Researcher: What surface does the binder cover? The target is a cupin domain-containing protein from Actinomycetes.

Target: MAEPRLFLTEPAICLSAAGGVQIATPPRLNLIVGTQLMAVKLVLPAGFDHPWHNHPEHESMGVVVRGRVRMRIGDDDDIELGPGDVWHHPVGVYHSTHAPEEAWVVEMHSPLRPDLVGLQNKE

Starting binder: SKKEKIVKEMVGVIGYFGRLDRENGYDPNAMELITEAIKKLKEKAKRMGVSSDETIAELKDVGQNAEDENERNNAIGALVTFQMLLRRQ

Backbone model:
């Protein structure tokens, strides 16, 4: 049964690495787990920097809810995204993200990220 | 049953590594560790006579019907991992 779920506001998980790369300024996140995809709400702290990495088996799309982020995706020039702007990280394509000030984003992943699923388990 | 036993182990892999990461900080190799653990259980399932189709069906059943929310989510995570391993062949 696939019922819609709402993002949990507390407790938030701190993610210290993703895509095999350490994140010095870890975001806080909440998840919604579906059967074919998942949605992630991320609060990116000021100075957030997730360096160049990829996800060999997964793609994602996301939207900026609040604040601004700067991204590089594959061979494209750096882009700056503000509220309402949407991005796509294709399967296996390298990318990086920087947020000079606090930003809120929602990112959808397909297929699911099993490592994030277990991380979100509630007590 | 054999399929229920092996699938319970696969579901447990997702929760186990999630717990370690919450306690010790997220491991940059988390996906690889989970994938290797599920791969070993896939090999064990074969030795037990549990087919890939039976494993998938049981993982889906747990993901839909288990009373515990963590168990449902973890079964879906294990299913995705198991299916990814099948595609690599």
């Amino acid at each position: 049964m696939a019922e819609p779920r709402l993002f949990l506001t507390e407790p938030a998980i701190c993610l210290s690495a993703a895509g095999g790369v350490q994140i010095a300024t870890p975001p806080r996140l909440n998840l919604i787990v579906g059967t074919q995809l998942m949605a992630v709400k991320l609060v990116l702290p000021a100075g957030f920097d997730h360096p160049w990495h990829n996800h060999p088996e997964h793609e994602s799309m996301g939207v900026v809810v609040r604040g601004r982020v700067r991204m590089r995706i594959g061979d494209d020039d750096d882009i700056e995204l503000g509220p309402g702007d949407v991005w796509h990280h294709p399967v296996g394509v390298y990318h990086s993200t920087h947020a000079p000030e606090e930003a809120w984003v929602v990112e959808m992943h397909s297929p699911l990220r099993p490592d994030l699923v277990g991380l979100q388990n509630k007590e | 049953s054999k399929k229920e036993k092996i699938v319970k182990e696969m579901v447990g892999v997702i929760g186990y590594f999630g717990r370690l990461d919450r306690e010790n900080g997220y491991d940059p190799n988390a996906m690889e560790l989970i994938t290797e653990a599920i791969k070993k259980l896939k090999e064990k399932a074969k030795r037990m006579g549990v087919s890939s189709d039976e494993t998938i069906a049981e993982l889906k059943d747990v993901g839909q019907n288990a009373e515990d929310e963590n168990e449902r989510n973890n079964a879906i995570g294990a299913l995705v991992t198991f299916q990814m391993l099948l595609r690599r062949q």

Modeller: Mostly the target's C-terminal stretch: a loop from Pro111 to Asp115, a short helix from Leu116 to Gln120, and a tail ending in Asn121, Lys122 and Glu123. Nearby patches around Ala17, Val33 and Glu57 complete the site. The binder meets it with helices 1, 2 and 4 and a loop. Every structure and outcome here is predicted, and none is measured.

Researcher: Does changing the binder's asparagine 70 to aspartate help or hurt?

Modeller: It helps predicted binding, and this variant becomes the working design. Asn70, in helix 4, lies against the target's Asn121 and Lys122 and hydrogen-bonds to the Lys122 backbone. Aspartate keeps that bond and adds a salt bridge to the lysine, plausibly because it brings a complementary charge in the same shape. The binder's Arg22 also gains contact with Asn121.

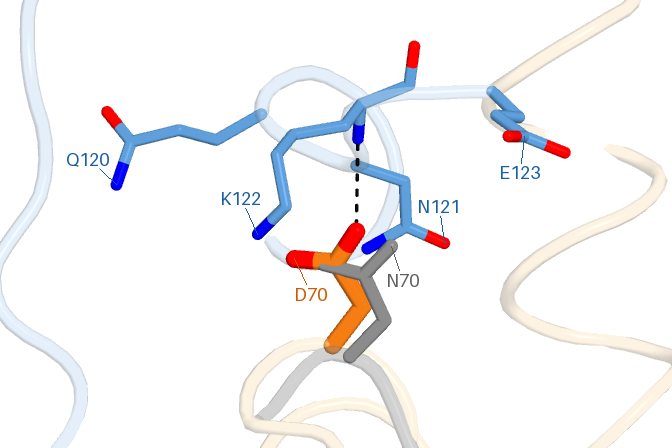
Asparagine 70 to aspartate beside Asn121 and Lys122, with the old side chain gray, the new one orange and target residues blue. The close-ups each come from a single predicted structure, whose polar contacts are dashed; the description keeps to bonds found in a majority of the models.

Researcher: Does aspartate 70 to lysine improve the predicted affinity?

Modeller: No, it drops sharply. The salt bridge and backbone bond to the target's Lys122 disappear, and the new lysine turns to Gln120. The binder's Arg22 also loses its bond to Gly118. Like charges repelling is a likely contributor.

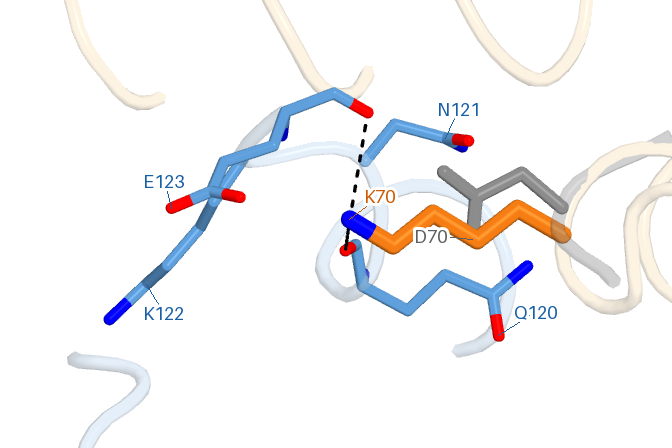
Aspartate 70 to lysine, with the target's Gln120 through Glu123.

Researcher: Is a variant with arginine 19 to lysine and threonine 81 to valine worth synthesizing for tighter binding?

Modeller: Probably not; predicted binding looks unchanged, so neither is kept. Either side chain at 19, in helix 1, only grazes the target's Glu123. Val81, in helix 4, meets the target's Pro114 more fully than threonine does, but the binder's Ile34 loses that proline, perhaps an even trade.

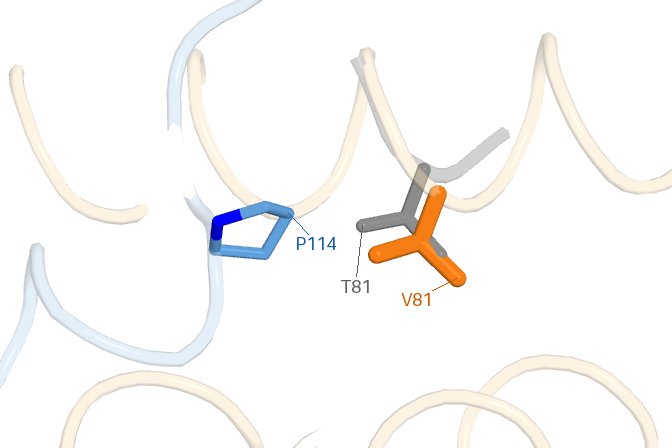
Threonine 81 to valine next to the target's Pro114.

Researcher: State how asparagine 74 to lysine alters the interaction.

Modeller: The predicted interaction is greatly diminished. Asn74, in helix 4, hydrogen-bonds to the target's Asn121. The lysine variant has no reliable placement, so its contacts are unknown. I infer that a long, charged chain cannot stand in for a compact amide here.

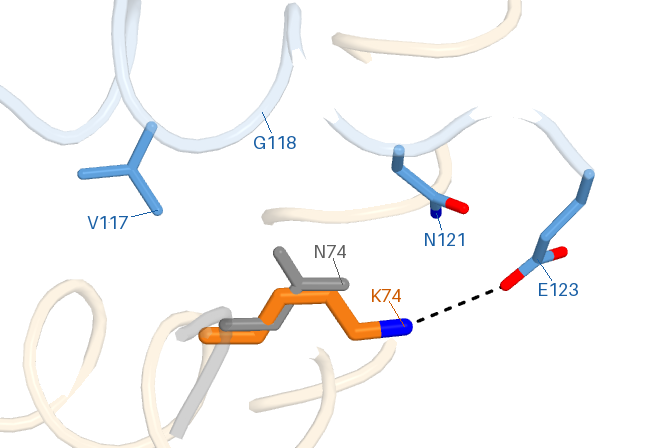
Asparagine 74 to lysine, with the target's Val117, Gly118 and Asn121.

Researcher: Before I order arginine 22 to tyrosine, does it hurt?

Modeller: Yes, predicted binding suffers badly. From helix 1, Arg22 hydrogen-bonds to the target backbone at Gly118, Leu119, Asn121 and Glu123. Tyrosine merely brushes Leu119. Arginine's several donors suit the exposed carbonyls at a helix end, and a single hydroxyl presumably cannot replace them.

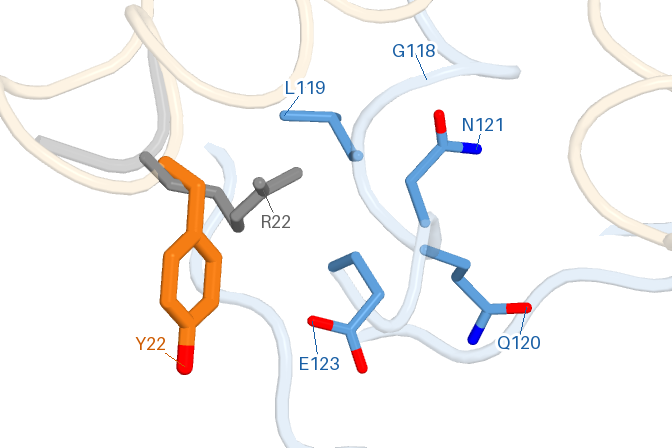
Arginine 22 to tyrosine, with the target's Gly118, Leu119, Asn121 and Glu123.

Researcher: Do isoleucine 14 to methionine and glutamate 69 to proline help or hurt together?

Modeller: They hurt a great deal in the prediction. Ile14, in helix 1, rests on the target's Val117, whereas methionine contacts Pro114. Glu69, in helix 4, has only a faint contact with the target's Lys122 in the working design, and proline has no lasting one. Altered packing or a helix disturbed by proline could each be responsible.

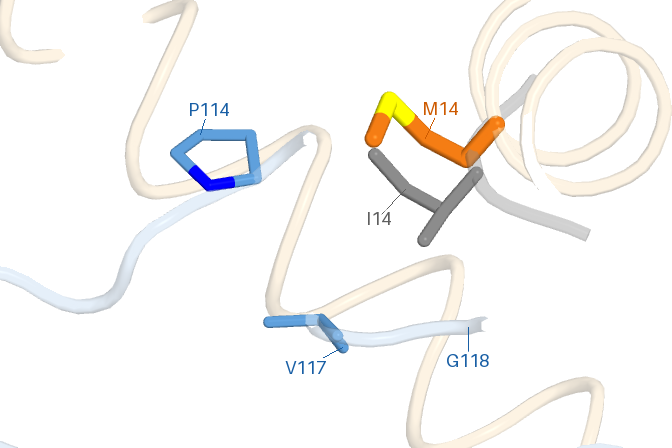
Isoleucine 14 to methionine near the target's Pro114 and Val117.

Researcher: Does aspartate 70 to tryptophan improve the computed affinity?

Modeller: No, it drops. Tryptophan still leans on the target's Asn121 but makes neither the salt bridge nor the backbone bond to Lys122. A large ring apparently does not compensate for those polar contacts.

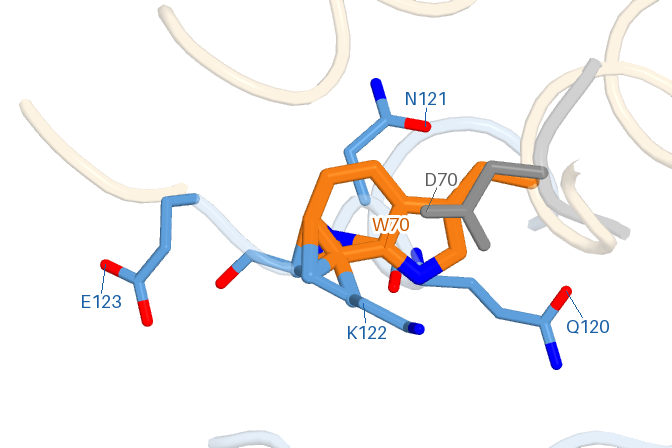
Aspartate 70 to tryptophan, with the target's Asn121 and Lys122.

Researcher: Is aspartate 70 to glutamate worth making?

Modeller: No, it is predicted to bind far worse. Glutamate keeps the contact with the target's Asn121 and the backbone bond to Lys122, but not the salt bridge. Charge alone is therefore not enough. Since asparagine, also short, fares only plainly worse than aspartate, length seems to matter, though these contacts don't fully explain so large a fall.

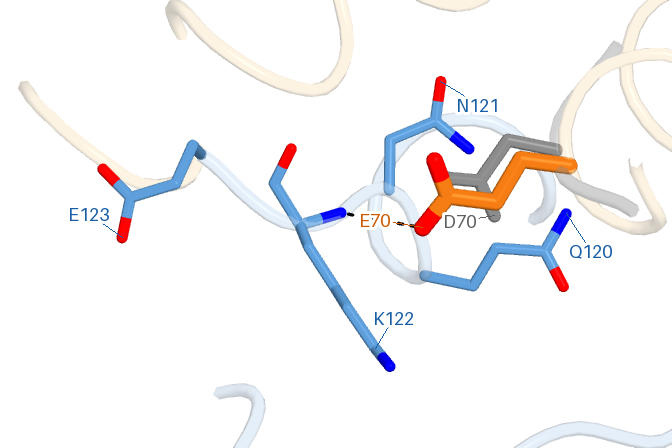
Aspartate 70 to glutamate, with the target's Gln120, Asn121 and Lys122.

Researcher: State how arginine 22 to serine with valine 80 to tryptophan alters the interaction.

Modeller: It is diminished in the model. Serine makes none of arginine's backbone bonds, though the binder's Arg19 picks up one to the target's Glu123. In helix 4, Trp80 keeps valine's contacts with the target's Pro111 and Leu112 but loses Pro114. Losing the arginine may be enough, so tryptophan's own effect is unclear.

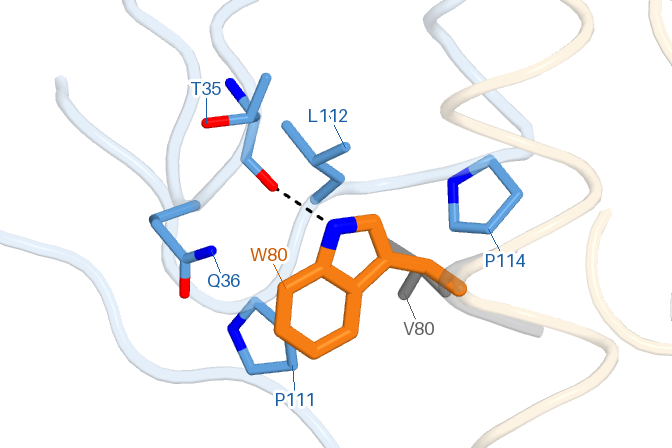
Valine 80 to tryptophan beside the target's Pro111, Leu112 and Pro114.

Researcher: Before I order arginine 19 to lysine with arginine 22 to tyrosine, does that pair hurt?

Modeller: Yes, predicted binding suffers. Tyr22 again just skims the target's Leu119, without the backbone bonds. Lys19 now settles against the target's Glu123, which may be why the loss is smaller than with tyrosine alone.

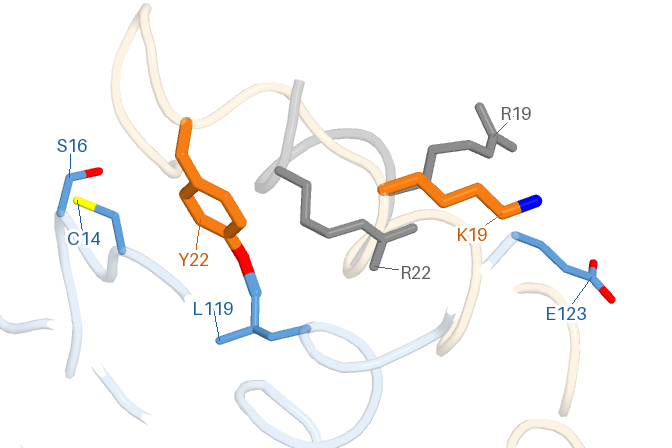
Arginine 19 to lysine and arginine 22 to tyrosine near the target's Leu119 and Glu123, with the old binder laid onto the new pose.

Researcher: Does glycine 77 to alanine help or hurt?

Modeller: Neither, by prediction, so glycine stays. Gly77, in helix 4, is only just in reach of the target's Leu112 and Pro114. Alanine's methyl meets Pro114 and Val117, but the binder's Ile14 loses Val117 and its Val80 loses Pro114. The packing seems simply to be redistributed.

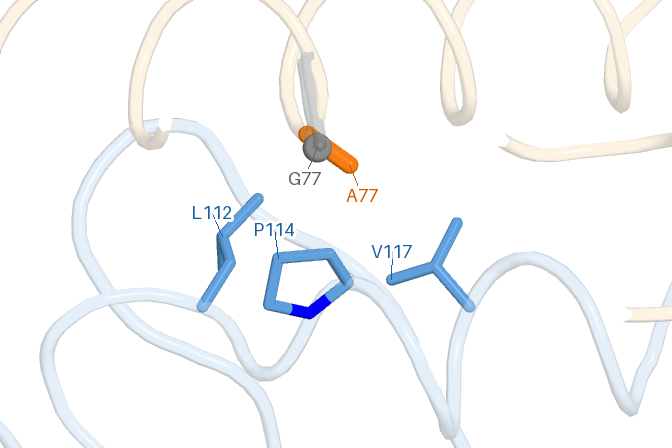
Glycine 77 to alanine among the target's Leu112, Pro114 and Val117.

Researcher: Do isoleucine 14 to tyrosine and isoleucine 76 to valine improve the predicted affinity?

Modeller: No, it falls steeply, and the binder has no dependable pose. Beforehand, Ile14 touches the target's Val117, and Ile76, in helix 4, touches Thr35 and Leu112. Tyrosine may crowd the first site, but the two substitutions cannot be separated.

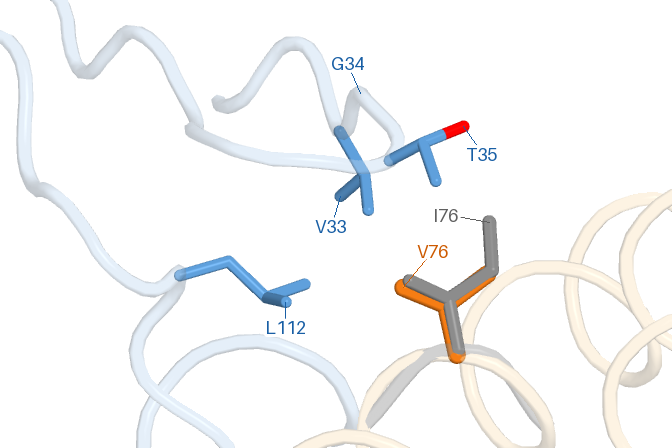
Isoleucine 76 to valine near the target's Thr35 and Leu112, with the variant laid onto the earlier pose.

Researcher: Is arginine 19 to lysine with isoleucine 76 to lysine worth synthesizing?

Modeller: Yes, likely worth it: predicted binding improves, and both join Asp70 in the working design. The contacts don't explain the gain. Lys19 only grazes the target's Glu123, as arginine does, and Lys76 gives up isoleucine's packing for light contact with Val33, Gly34, Thr35 and Leu112. The binder's Pro28 also loses Ala17, and its Val80 loses Pro114. Neither lysine can be credited alone.

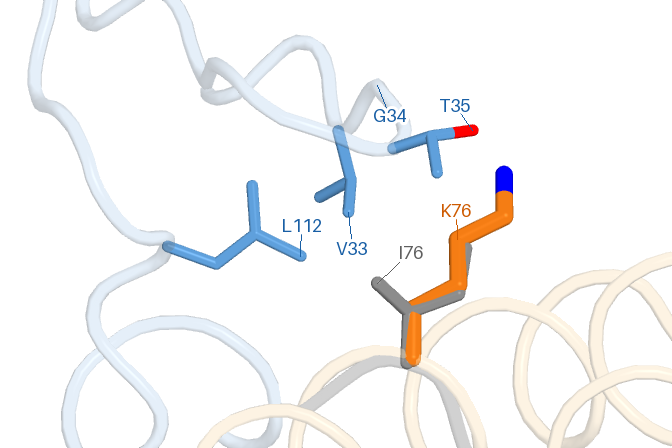
Isoleucine 76 to lysine, with the target's Val33, Gly34, Thr35 and Leu112.

Researcher: State how proline 28 to asparagine with valine 80 to tyrosine alters the interaction.

Modeller: The modelled interaction is diminished. In the binder's loop, Asn28 adds the target's Gly19 to proline's contact with Gly20, and Tyr80 adds Pro114 to Pro111 and Leu112. However, the binder's Tyr26 loses a backbone bond to Ser16, and its Met84 leaves Glu57. A looser loop or a bulky ring could be displacing those neighbours.

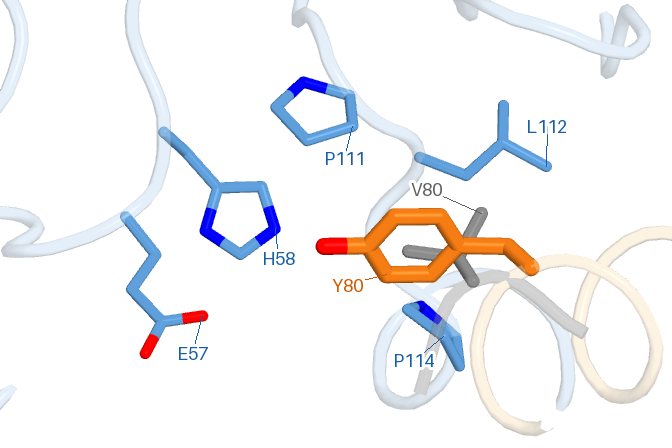
Valine 80 to tyrosine, with the target's Glu57, Pro111, Leu112 and Pro114.

Researcher: Before I order aspartate 21 to methionine, does it hurt?

Modeller: No, it is essentially neutral in the prediction, and is not kept. Asp21, in helix 1, hardly reaches the target's Leu119, while methionine lies against both Leu119 and Asp115. This may be too peripheral a spot for extra contact to matter.

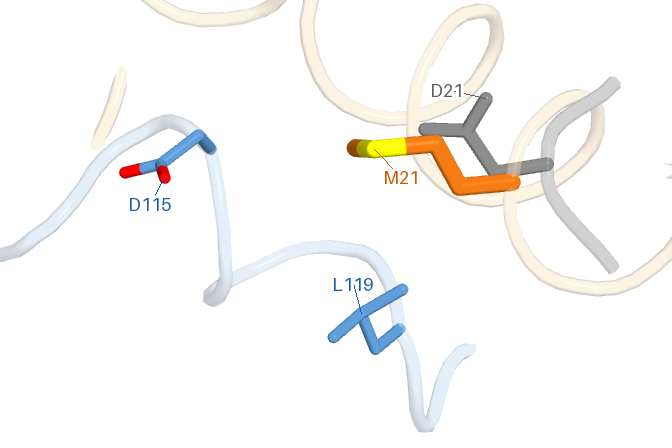
Aspartate 21 to methionine beside the target's Asp115 and Leu119.

Researcher: Do serine 52 to alanine and glycine 77 to alanine help or hurt?

Modeller: Neither; computed binding is about the same, and the working design stands. Position 52, in helix 3, has no persistent target contact either way. Ala77 again meets the target's Pro114 and Val117, and the binder's Pro28 regains Ala17, with no evident benefit.

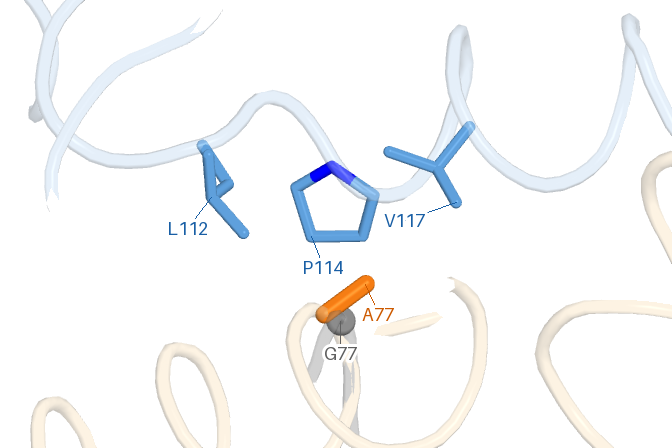
Glycine 77 to alanine, from the paired variant, with the target's Leu112, Pro114 and Val117.

Researcher: Does glycine 77 to alanine alone improve this working design's predicted affinity?

Modeller: No, it holds steady, so glycine remains. The methyl makes the same contacts and Pro28 again regains the target's Ala17, while the binder's Arg22 loses its packing against Leu119. There appears to be room for a methyl but no reward for it.

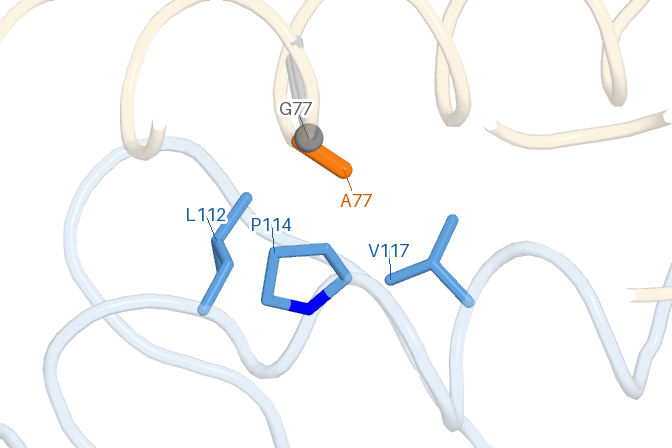
Glycine 77 to alanine on its own, with the target's Leu112, Pro114 and Val117.

Researcher: Is glycine 18 to leucine worth making?

Modeller: No, it is expected to bind far worse, and no trustworthy pose emerges. Gly18, in helix 1, makes slight contact with the target's Gly118 and Leu119. Having no side chain probably lets the two helices approach closely, and leucine would wedge them apart.

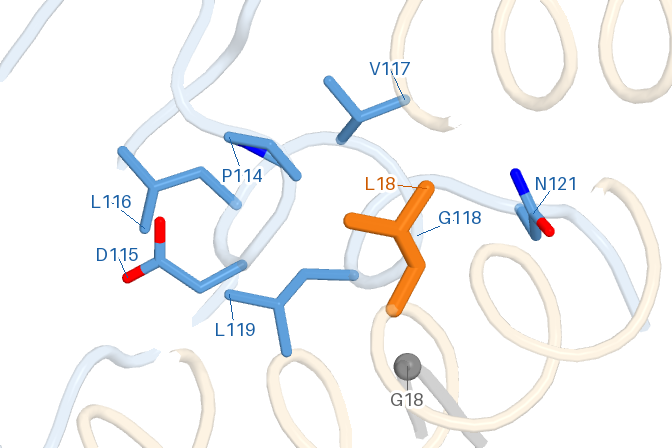
Glycine 18 to leucine near the target's Gly118 and Leu119, with the variant laid onto the earlier pose.

Researcher: Which design is best overall?

Modeller: The one carrying asparagine 70 to aspartate, arginine 19 to lysine and isoleucine 76 to lysine. It is predicted to bind far better than the start, with a confidently modelled interface.

Final binder: SKKEKIVKEMVGVIGYFGKLDRENGYDPNAMELITEAIKKLKEKAKRMGVSSDETIAELKDVGQNAEDEDERNNAKGALVTFQMLLRRQ

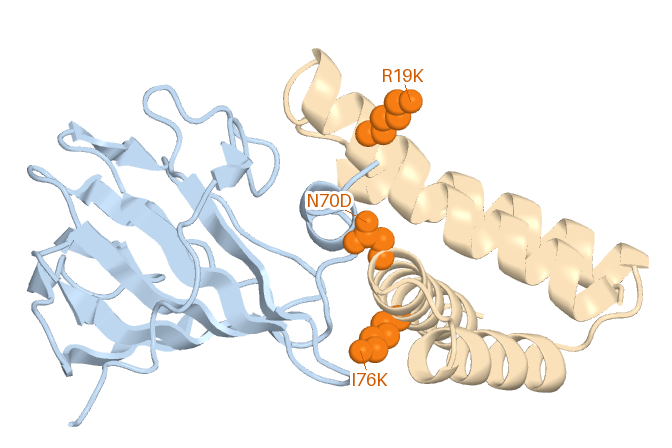
The final complex, with the target pale blue, the binder pale orange and side chains that differ from the start as orange spheres.

Researcher: What does this target want from a binder?

Modeller: The predictions favor well-fitted polar groups around its C-terminal helix and tail: arginine at binder position 22 for the Gly118 and Leu119 backbone, asparagine at 74 for Asn121, and aspartate at 70. That aspartate retains its backbone bond to Lys122 in the final model, although the salt bridge is no longer evident. The lysines at 19 and 76 are favored as a pair.

The nonpolar contacts come from the binder's Ile14 on Val117, Met31 and Ile34 on Pro114, and Val80 on Pro111 and Leu112. Its Tyr26 hydrogen-bonds to Asp115 and its Arg88 pairs with Glu57, though neither is varied here, nor are Met31 and Ile34.

The predictions argue against bulk at 18, longer side chains at 70, lysine at 74 and replacing Arg22. Substitutions at 14 and aromatics at 80 look unfavorable too, but appear only in pairs. Extra nonpolar contact at 21, 77 or 81 brings no predicted gain.